Substitutions in an antibody Fv directed at a LytR/AlgR family response regulator

The target was a LytR/AlgR family response regulator transcription factor from Coprobacillaceae, possibly a single domain of it. The site comprised several strands, their connecting loops and one face of a neighboring helix. All structures were generated by a model, and all effects on binding were predicted from them rather than measured.

Target sequence: MLLKDIFYMERKLRTTFIVTPTHTYSTSEKLEDLLKRLGETFAMPHRSYIINLKMVQEITKDSALLVDGTSIPISRSYYKTLKDQINNLIP

Starting Fv: VH: EVQLVQSGAEVKKPGASVKVSCKASGYTFLDRAIHWVRQAPGQGLEWIGYILPLLGRATYRRKFQGRVTMTADTSTSTVYMELSSLRSEDTAVYYCARRGERISAPLYWGQGTLVTVSS VL: DVQVTQSPSSLSASVGDRVTITCRSSQSVRSTDGKDALSWYLHKPGKAPQLLIYEASNRASGVPDRFSGSGSGTDFTLTISSLQPEDFATYYCQQLDIFTYTFGQGTKVEIK

Here is the predicted structure of the unmutated complex.
């Protein structure tokens, strides 16, 4: 159930919540470790978040809008790295 | 000021294709999705799909899957919507549109492009 | 597929009348951050659609305060508190379902 349908992940304290359109799952695994296994269509916009780039409708310098209207923050320190990662995915 | 300027009217025969352009200005083109919406004579508004230029990825309403292709040219800040296998019911005014800042709905609209499909 | 149905299909009213238009969705499509992604548009022949209300009740910039939106879940209402001559138009609700935008069939408002 941790498939292509993941919207985003959020780290709160010692728990990572994995959010899909239908369910929220949890794991103790850290975002950094999860990201290494998720592939290049996933990115960190903020120290507490991972987003699925396939679920992004728009990105501004302070937030990412997901396909269901959900807004995820982008922190200043992550913005350049996020933009570089996205630019490397563009054909 | 955000502006979306569309190509001119087209007349096509059934079975042909049409490619409508939408040139964007006044914002960072790459970051914003462009939606396409049409209205046939006497009919309501119909959403077709959108493209996010940053990812080169488009999403289409299921009814248009297989007939519509959206592309973006970042060097000219222009998106294109191509509709193939045209039928008379594809006669419509086609609009491109962009969402507002932090608004979940399209706010800025192109002037519209009339596509007429007639035999 | 989500279906969005407006009521009524058309109406006639006089300047100054209060007008209500309803929009019913076949499914509640609330975003994961809890917003109702339902919008209202005004559309006149030969003009691009104009956004009036977004996220069920938020008035878009520059829209007169006689326009208001309400509702939640599957049932939504657009209210025009005092109809003006420039409000003669067709009104559409529009819902975001995941990946998909769906317009209602429209409500034509005719001024007597």
């Amino acid at each position: 159930m941790l498939l292509k349908d993941i919207f985003y992940m959020e780290r709160k304290l010692r728990t990572t919540f994995i959010v899909t359109p239908t369910h929220t799952y949890s794991t103790s695994e850290k975002l950094e470790d999860l990201l290494k296994r998720l592939g290049e269509t996933f990115a960190m916009p903020h120290r507490s978040y991972i987003i699925n780039l396939k679920m992004v409708q728009e990105i501004t310098k302070d937030s990412a809008l997901l396909v269901d209207g959900t807004s995820i923050p982008i922190s200043r320190s992550y913005y350049k790295t996020l933009k570089d990662q996205i630019n490397n995915l563009i054909p | 000021e955000v502006q979306l300027v569309q190509s001119g009217a087209e007349v096509k025969k059934p079975g042909a294709s049409v490619k409508v352009s939408c040139k964007a200005s006044g914002y960072t083109f790459l970051d914003r999705a462009i939606h396409w919406v049409r209205q046939a004579p006497g009919q309501g508004l119909e959403w077709i799909g959108y493209i996010l230029p940053l990812l080169g990825r488009a999403t289409y309403r299921r009814k248009f899957q297989g007939r519509v292709t959206m592309t973006a040219d970042t060097s000219t800040s222009t998106v294109y919507m191509e509709l193939s296998s045209l039928r008379s019911e594809d006669t419509a005014v086609y609009y491109c549109a962009r969402r507002g800042e932090r608004i979940s709905a399209p706010l800025y609209w192109g002037q519209g492009t009339l596509v007429t499909v007639s035999s | 597929d989500v279906q969005v149905t407006q009521s009524p299909s058309s109406l006639s009213a006089s300047v100054g009348d209060r007008v209500t238009i309803t929009c019913r969705s076949s499914q509640s499509v609330r975003s994961t951050d809890g917003k109702d992604a339902l919008s209202w548009y005004l559309h006149k022949p030969g003009k691009a659609p104009q956004l009036l209300i977004y996220e069920a009740s938020n008035r878009a910039s520059g829209v007169p305060d006689r326009f208001s939106g309400s509702g939640s879940g599957t049932d939504f209402t657009l209210t025009i508190s005092s109809l003006q001559p420039e409000d003669f138009a067709t009104y559409y609700c529009q819902q975001l379902d995941i990946f998909t935008y769906t317009f209602g069939q429209g409500t034509k408002v005719e001024i007597k």

Numbering is sequential along each chain and follows no antibody scheme. In the starting design, the heavy-chain loops gathered around target Gln57 and Glu58 and reached the helix carrying Ile86, while the light-chain loops covered target Phe7, Val19, Pro21 and the stretch from Val67 to Ser71. Each trial was made on the running best and compared with it.

Trial 1. Heavy-chain Leu54Tyr ranked far lower than the starting design. This CDR-H2 leucine had rested against target Ile86 and Ile90, a nonpolar patch at the end of the helix. The variant could not be placed reliably, so its contacts were unknown, but a larger, rigid ring with a polar hydroxyl may have fitted poorly among these aliphatic side chains.

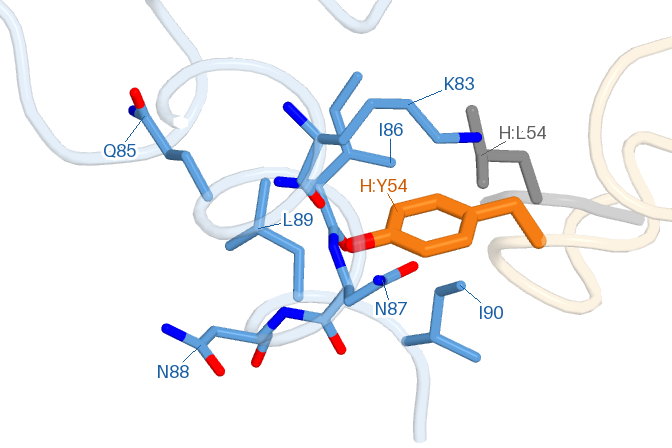
Heavy-chain Leu54Tyr laid onto the earlier design's pose near target Lys83, Ile86 and Ile90, with the old side chain gray, the new one orange and target residues blue. In every panel, a dashed line is a polar contact in that particular model; only those that persist from model to model count as bonds in the text.

Trial 2. With heavy-chain Arg32Tyr, computed binding went down sharply. The CDR-H1 arginine had lain against target Glu58 and Thr60 and formed a salt bridge with Glu58. No dependable structure emerged for the variant. Tyrosine can cover a strand surface but carries no positive charge, so loss of the ion pair was a plausible cause.

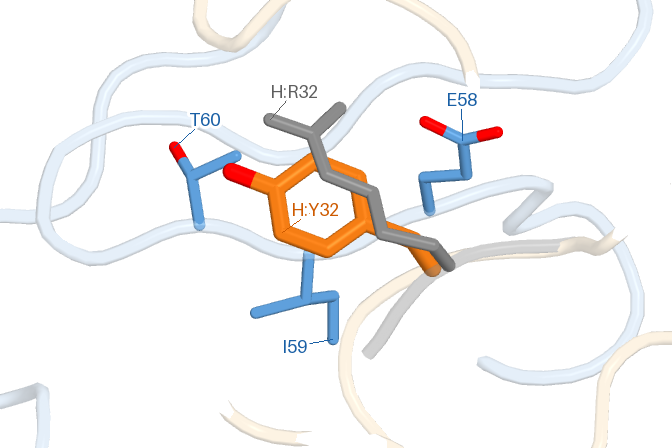
Heavy-chain Arg32Tyr with target Glu58, Ile59 and Thr60.

Trial 3. Heavy-chain Arg99Thr was strongly disfavored by the calculation. From CDR-H3, the arginine had reached target Glu58 and Leu65, offering a positive charge near the acid and a long stem for nonpolar contact. A short, neutral threonine could probably supply neither, although the variant's placement was too uncertain to confirm this.

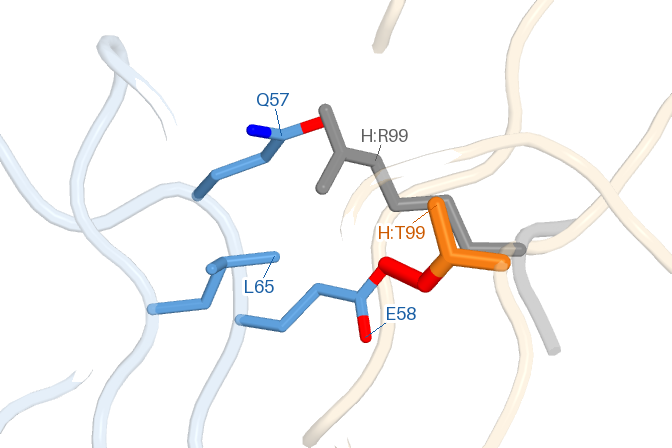
Heavy-chain Arg99Thr beside target Gln57, Glu58 and Leu65.

Trial 4. Heavy-chain Ala33Gly gave a poorer predicted binder. The backbone of this CDR-H1 alanine had hydrogen-bonded to target Glu58, and the variant yielded no trustworthy pose. Glycine retains the same backbone groups, so that contact alone did not explain the result. Removing the methyl group may have loosened the loop that presented the bond.

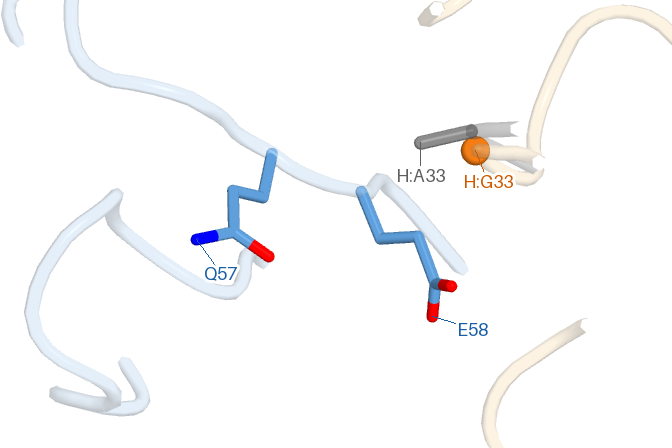
Heavy-chain Ala33Gly with target Gln57 and Glu58.

Trial 5. The predicted effect of heavy-chain Arg57Tyr was negative. The CDR-H2 arginine had hydrogen-bonded to the backbone of target Lys54 and Val56, whereas the tyrosine's contacts could not be established. A guanidinium group can donate to several carbonyl oxygens at once, an arrangement that a phenolic hydroxyl was unlikely to reproduce.

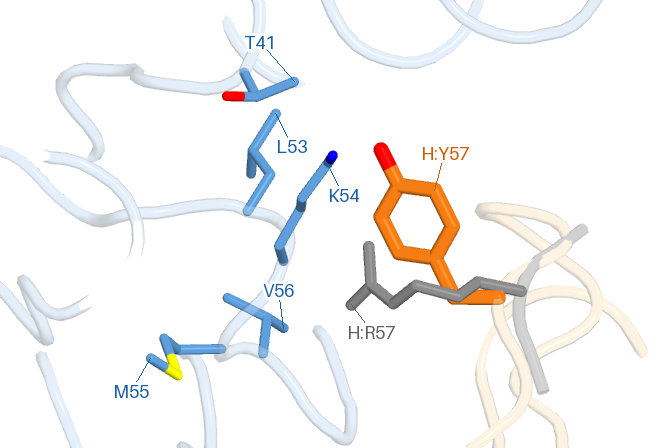
Heavy-chain Arg57Tyr near target Leu53, Lys54, Met55 and Val56.

Trial 6. Heavy-chain Ala33Tyr ranked far below the running best. The alanine's backbone hydrogen bond to target Glu58 had placed it close to the strand, probably leaving little room for an aromatic ring. With no reliable model of the variant, crowding remained an inference, but added bulk cost more here than removal of the methyl group had.

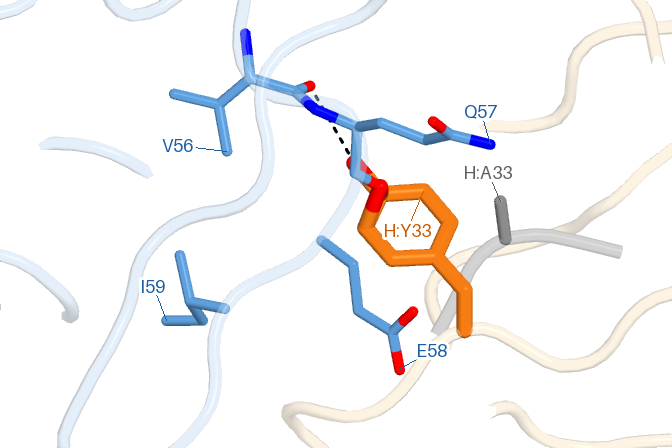
Heavy-chain Ala33Tyr with target Val56, Gln57, Glu58 and Ile59.

Trial 7. On introducing heavy-chain Arg57Lys, computed binding went down. Lysine preserved the charge, but the complex was too uncertain to show whether the arginine's bonds to the backbone of target Lys54 and Val56 survived. Together with trial 5, this suggested that the reach and hydrogen-bonding geometry of arginine mattered beyond its charge.

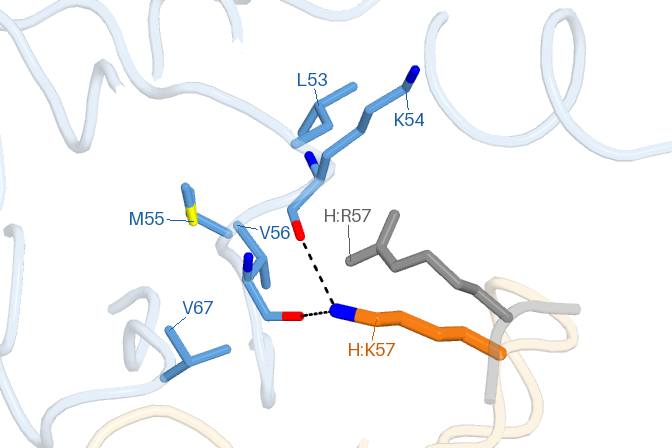
Heavy-chain Arg57Lys near target Leu53, Lys54, Val56 and Val67.

Trial 8. Heavy-chain Leu52Asn ranked higher and became the running best. The CDR-H2 leucine had leaned on target Glu58, whereas the asparagine hydrogen-bonded to the backbone of target Gln57. Heavy-chain Ala33 gained packing against target Glu58, and heavy-chain Leu54 against target Lys83, while the main-chain bond between heavy-chain Asp31 and target Ile59 was lost. A small amide apparently suited this exposed polar backbone better than a hydrocarbon did.

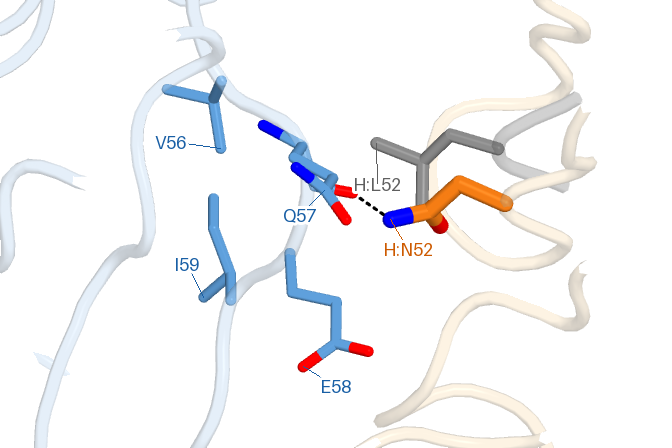
Heavy-chain Leu52Asn beside target Val56, Gln57, Glu58 and Ile59.

Trial 9. Heavy-chain Ala33Asp produced a much poorer predicted binder than the new running best. The alanine had both nestled against target Glu58 and bonded to it through its backbone. The variant had no well-defined pose, but aspartate would probably have brought extra volume and a repelling negative charge next to that glutamate.

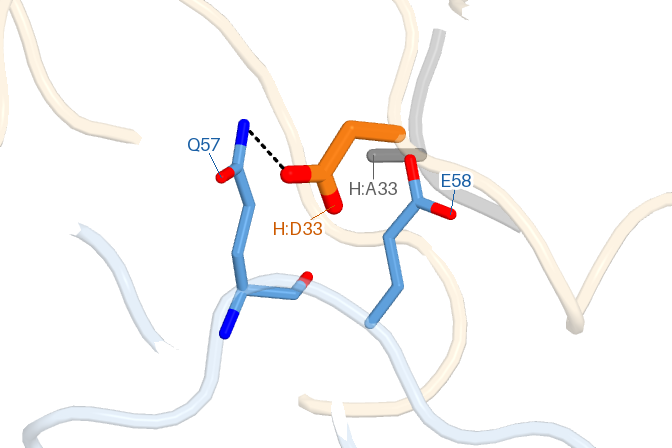
Heavy-chain Ala33Asp with target Gln57 and Glu58.

Trial 10. For light-chain Leu96Tyr, the predicted effect was strongly negative. This CDR-L3 leucine had sat against Asp68 in a target loop, and no contacts could be assigned to its replacement. Although tyrosine can hydrogen-bond to aspartate, its ring may have been too large for the space between the two loops.

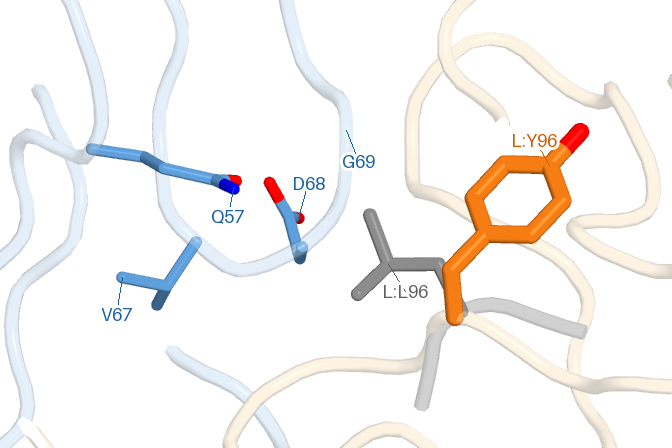
Light-chain Leu96Tyr near target Val67, Asp68 and Gly69.

Trial 11. Light-chain Tyr101Lys was heavily disfavored by the calculation. The CDR-L3 tyrosine had met target Gln57 through both packing and a hydrogen bond. The variant's binding mode was unresolved. Lysine can also donate hydrogen bonds, but it lacks a flat ring and may have placed an unpaired charge in the interface.

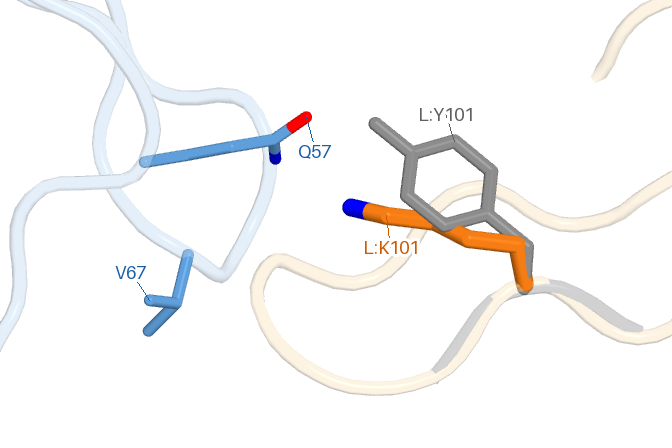
Light-chain Tyr101Lys laid onto the earlier design's pose, with target Gln57 and Val67.

Trial 12. Heavy-chain Arg32Tyr, now made in the presence of heavy-chain Asn52, again ranked far lower. In the running best, the arginine still touched target Thr60 and paired with Glu58, and once more the tyrosine variant could not be positioned with confidence. The agreement across both backgrounds supported a role for the salt bridge.

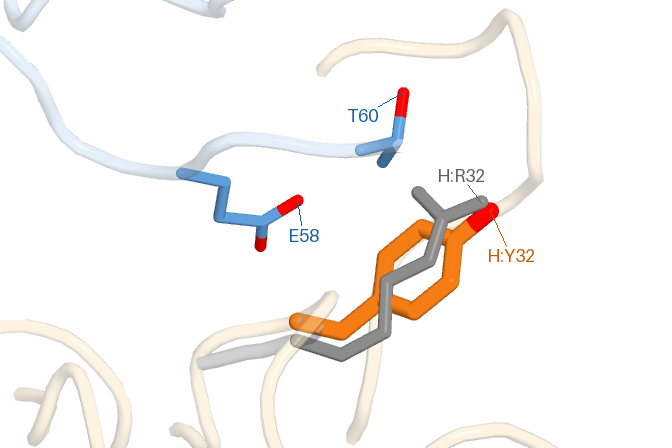
Heavy-chain Arg32Tyr beside target Glu58 and Thr60.

Trial 13. With heavy-chain Gly56Arg, computed binding went up, and the substitution was carried forward. The CDR-H2 glycine had made no persistent contact, whereas the arginine lay against target Ile90. Heavy-chain Asp31 exchanged its salt bridge to target Lys83 for contact with target Thr60, which heavy-chain Arg32 no longer touched. The gain may have come from the arginine's aliphatic stem covering more of the nonpolar patch.

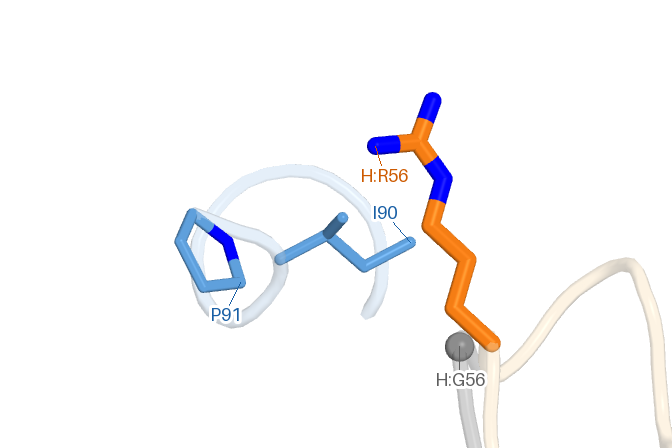
Heavy-chain Gly56Arg with target Ile90 and Pro91.

Trial 14. Heavy-chain Ile103Gly was favored by the calculation and entered the running best. The CDR-H3 isoleucine had no consistent partner on the target, and the glycine only grazed target Leu65. The salt bridge from heavy-chain Arg102 to target Asp62 disappeared. These contacts did not explain the gain, though relief of crowding or strain in the loop was possible.

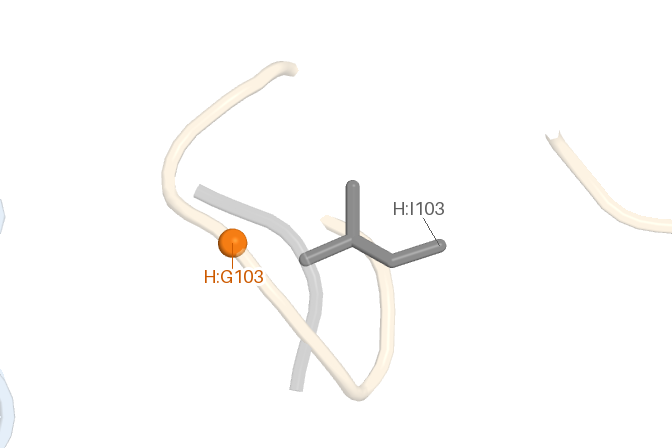
Heavy-chain Ile103Gly, with no target residue near enough to be drawn.

Trial 15. Light-chain Thr32Ser left computed binding essentially unchanged, and threonine was retained. In CDR-L1, serine kept the packing against target Phe7, the backbone hydrogen bonds to Asp68 and Thr70, and the side-chain bond to Asp68. It lost contact with target Val19 and the side-chain bond to Thr70, while light-chain Ser31 picked up contact with target Gly69. The interactions shared by these two small hydroxyl residues seemed sufficient.

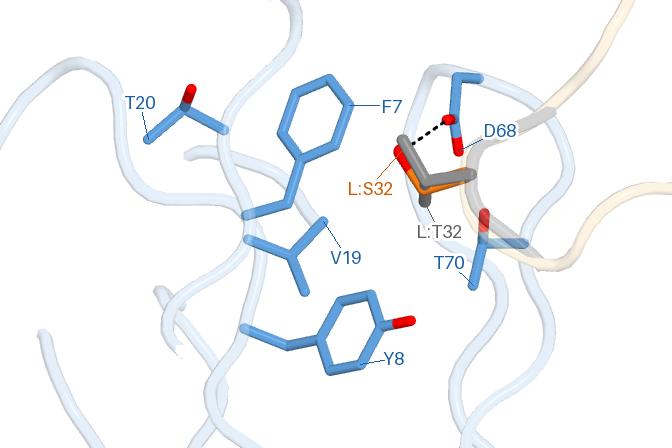
Light-chain Thr32Ser with target Phe7, Val19, Asp68 and Thr70.

The best design overall was that of trial 14, carrying heavy-chain Leu52Asn/Gly56Arg/Ile103Gly. It ranked far higher than the starting design, and its interface was predicted with confidence.

Final Fv: VH: EVQLVQSGAEVKKPGASVKVSCKASGYTFLDRAIHWVRQAPGQGLEWIGYINPLLRRATYRRKFQGRVTMTADTSTSTVYMELSSLRSEDTAVYYCARRGERGSAPLYWGQGTLVTVSS VL: DVQVTQSPSSLSASVGDRVTITCRSSQSVRSTDGKDALSWYLHKPGKAPQLLIYEASNRASGVPDRFSGSGSGTDFTLTISSLQPEDFATYYCQQLDIFTYTFGQGTKVEIK

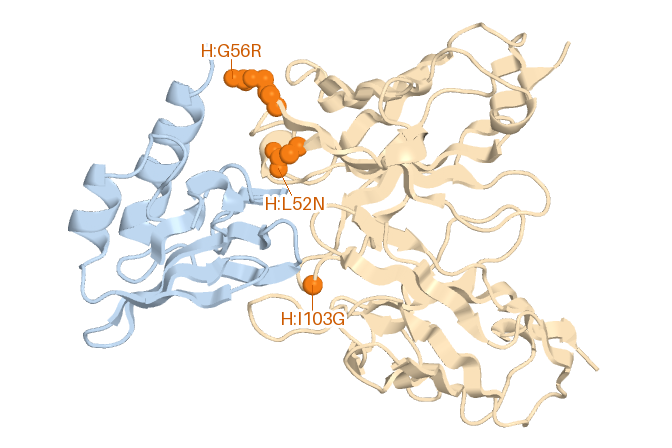
The whole final complex, with the target pale blue, the binder pale orange and the side chains that differ from the start shown as orange spheres.

Overall, the predictions favored a binder that surrounded target Gln57 and Glu58 with well-fitted polar partners. In the final model, Glu58 formed salt bridges with heavy-chain Arg32 and Arg99 and lay against the small heavy-chain Ala33. Target Gln57 was flanked by heavy-chain Tyr50 and light-chain Tyr101, and its backbone bonded to the amide of heavy-chain Asn52. Nearby, heavy-chain Arg57 engaged the backbone of target Leu53 and Val56.

At the helix and just beyond it, the predictions favored the aliphatic heavy-chain Leu54 against target Ile86 and the long heavy-chain Arg56 against target Ile90. Around target Asp68, they favored leucine at light-chain position 96 and accepted either threonine or serine at light-chain position 32. Glycine was preferred to isoleucine at heavy-chain position 103, for reasons the contacts left open.

The changes to avoid, according to the predictions, were replacement of the arginines facing target Glu58 or the target backbone, tyrosine in place of heavy-chain Leu54 or light-chain Leu96, and lysine in place of light-chain Tyr101. At heavy-chain position 33, alanine ranked above the smaller, bulkier and acidic alternatives tried.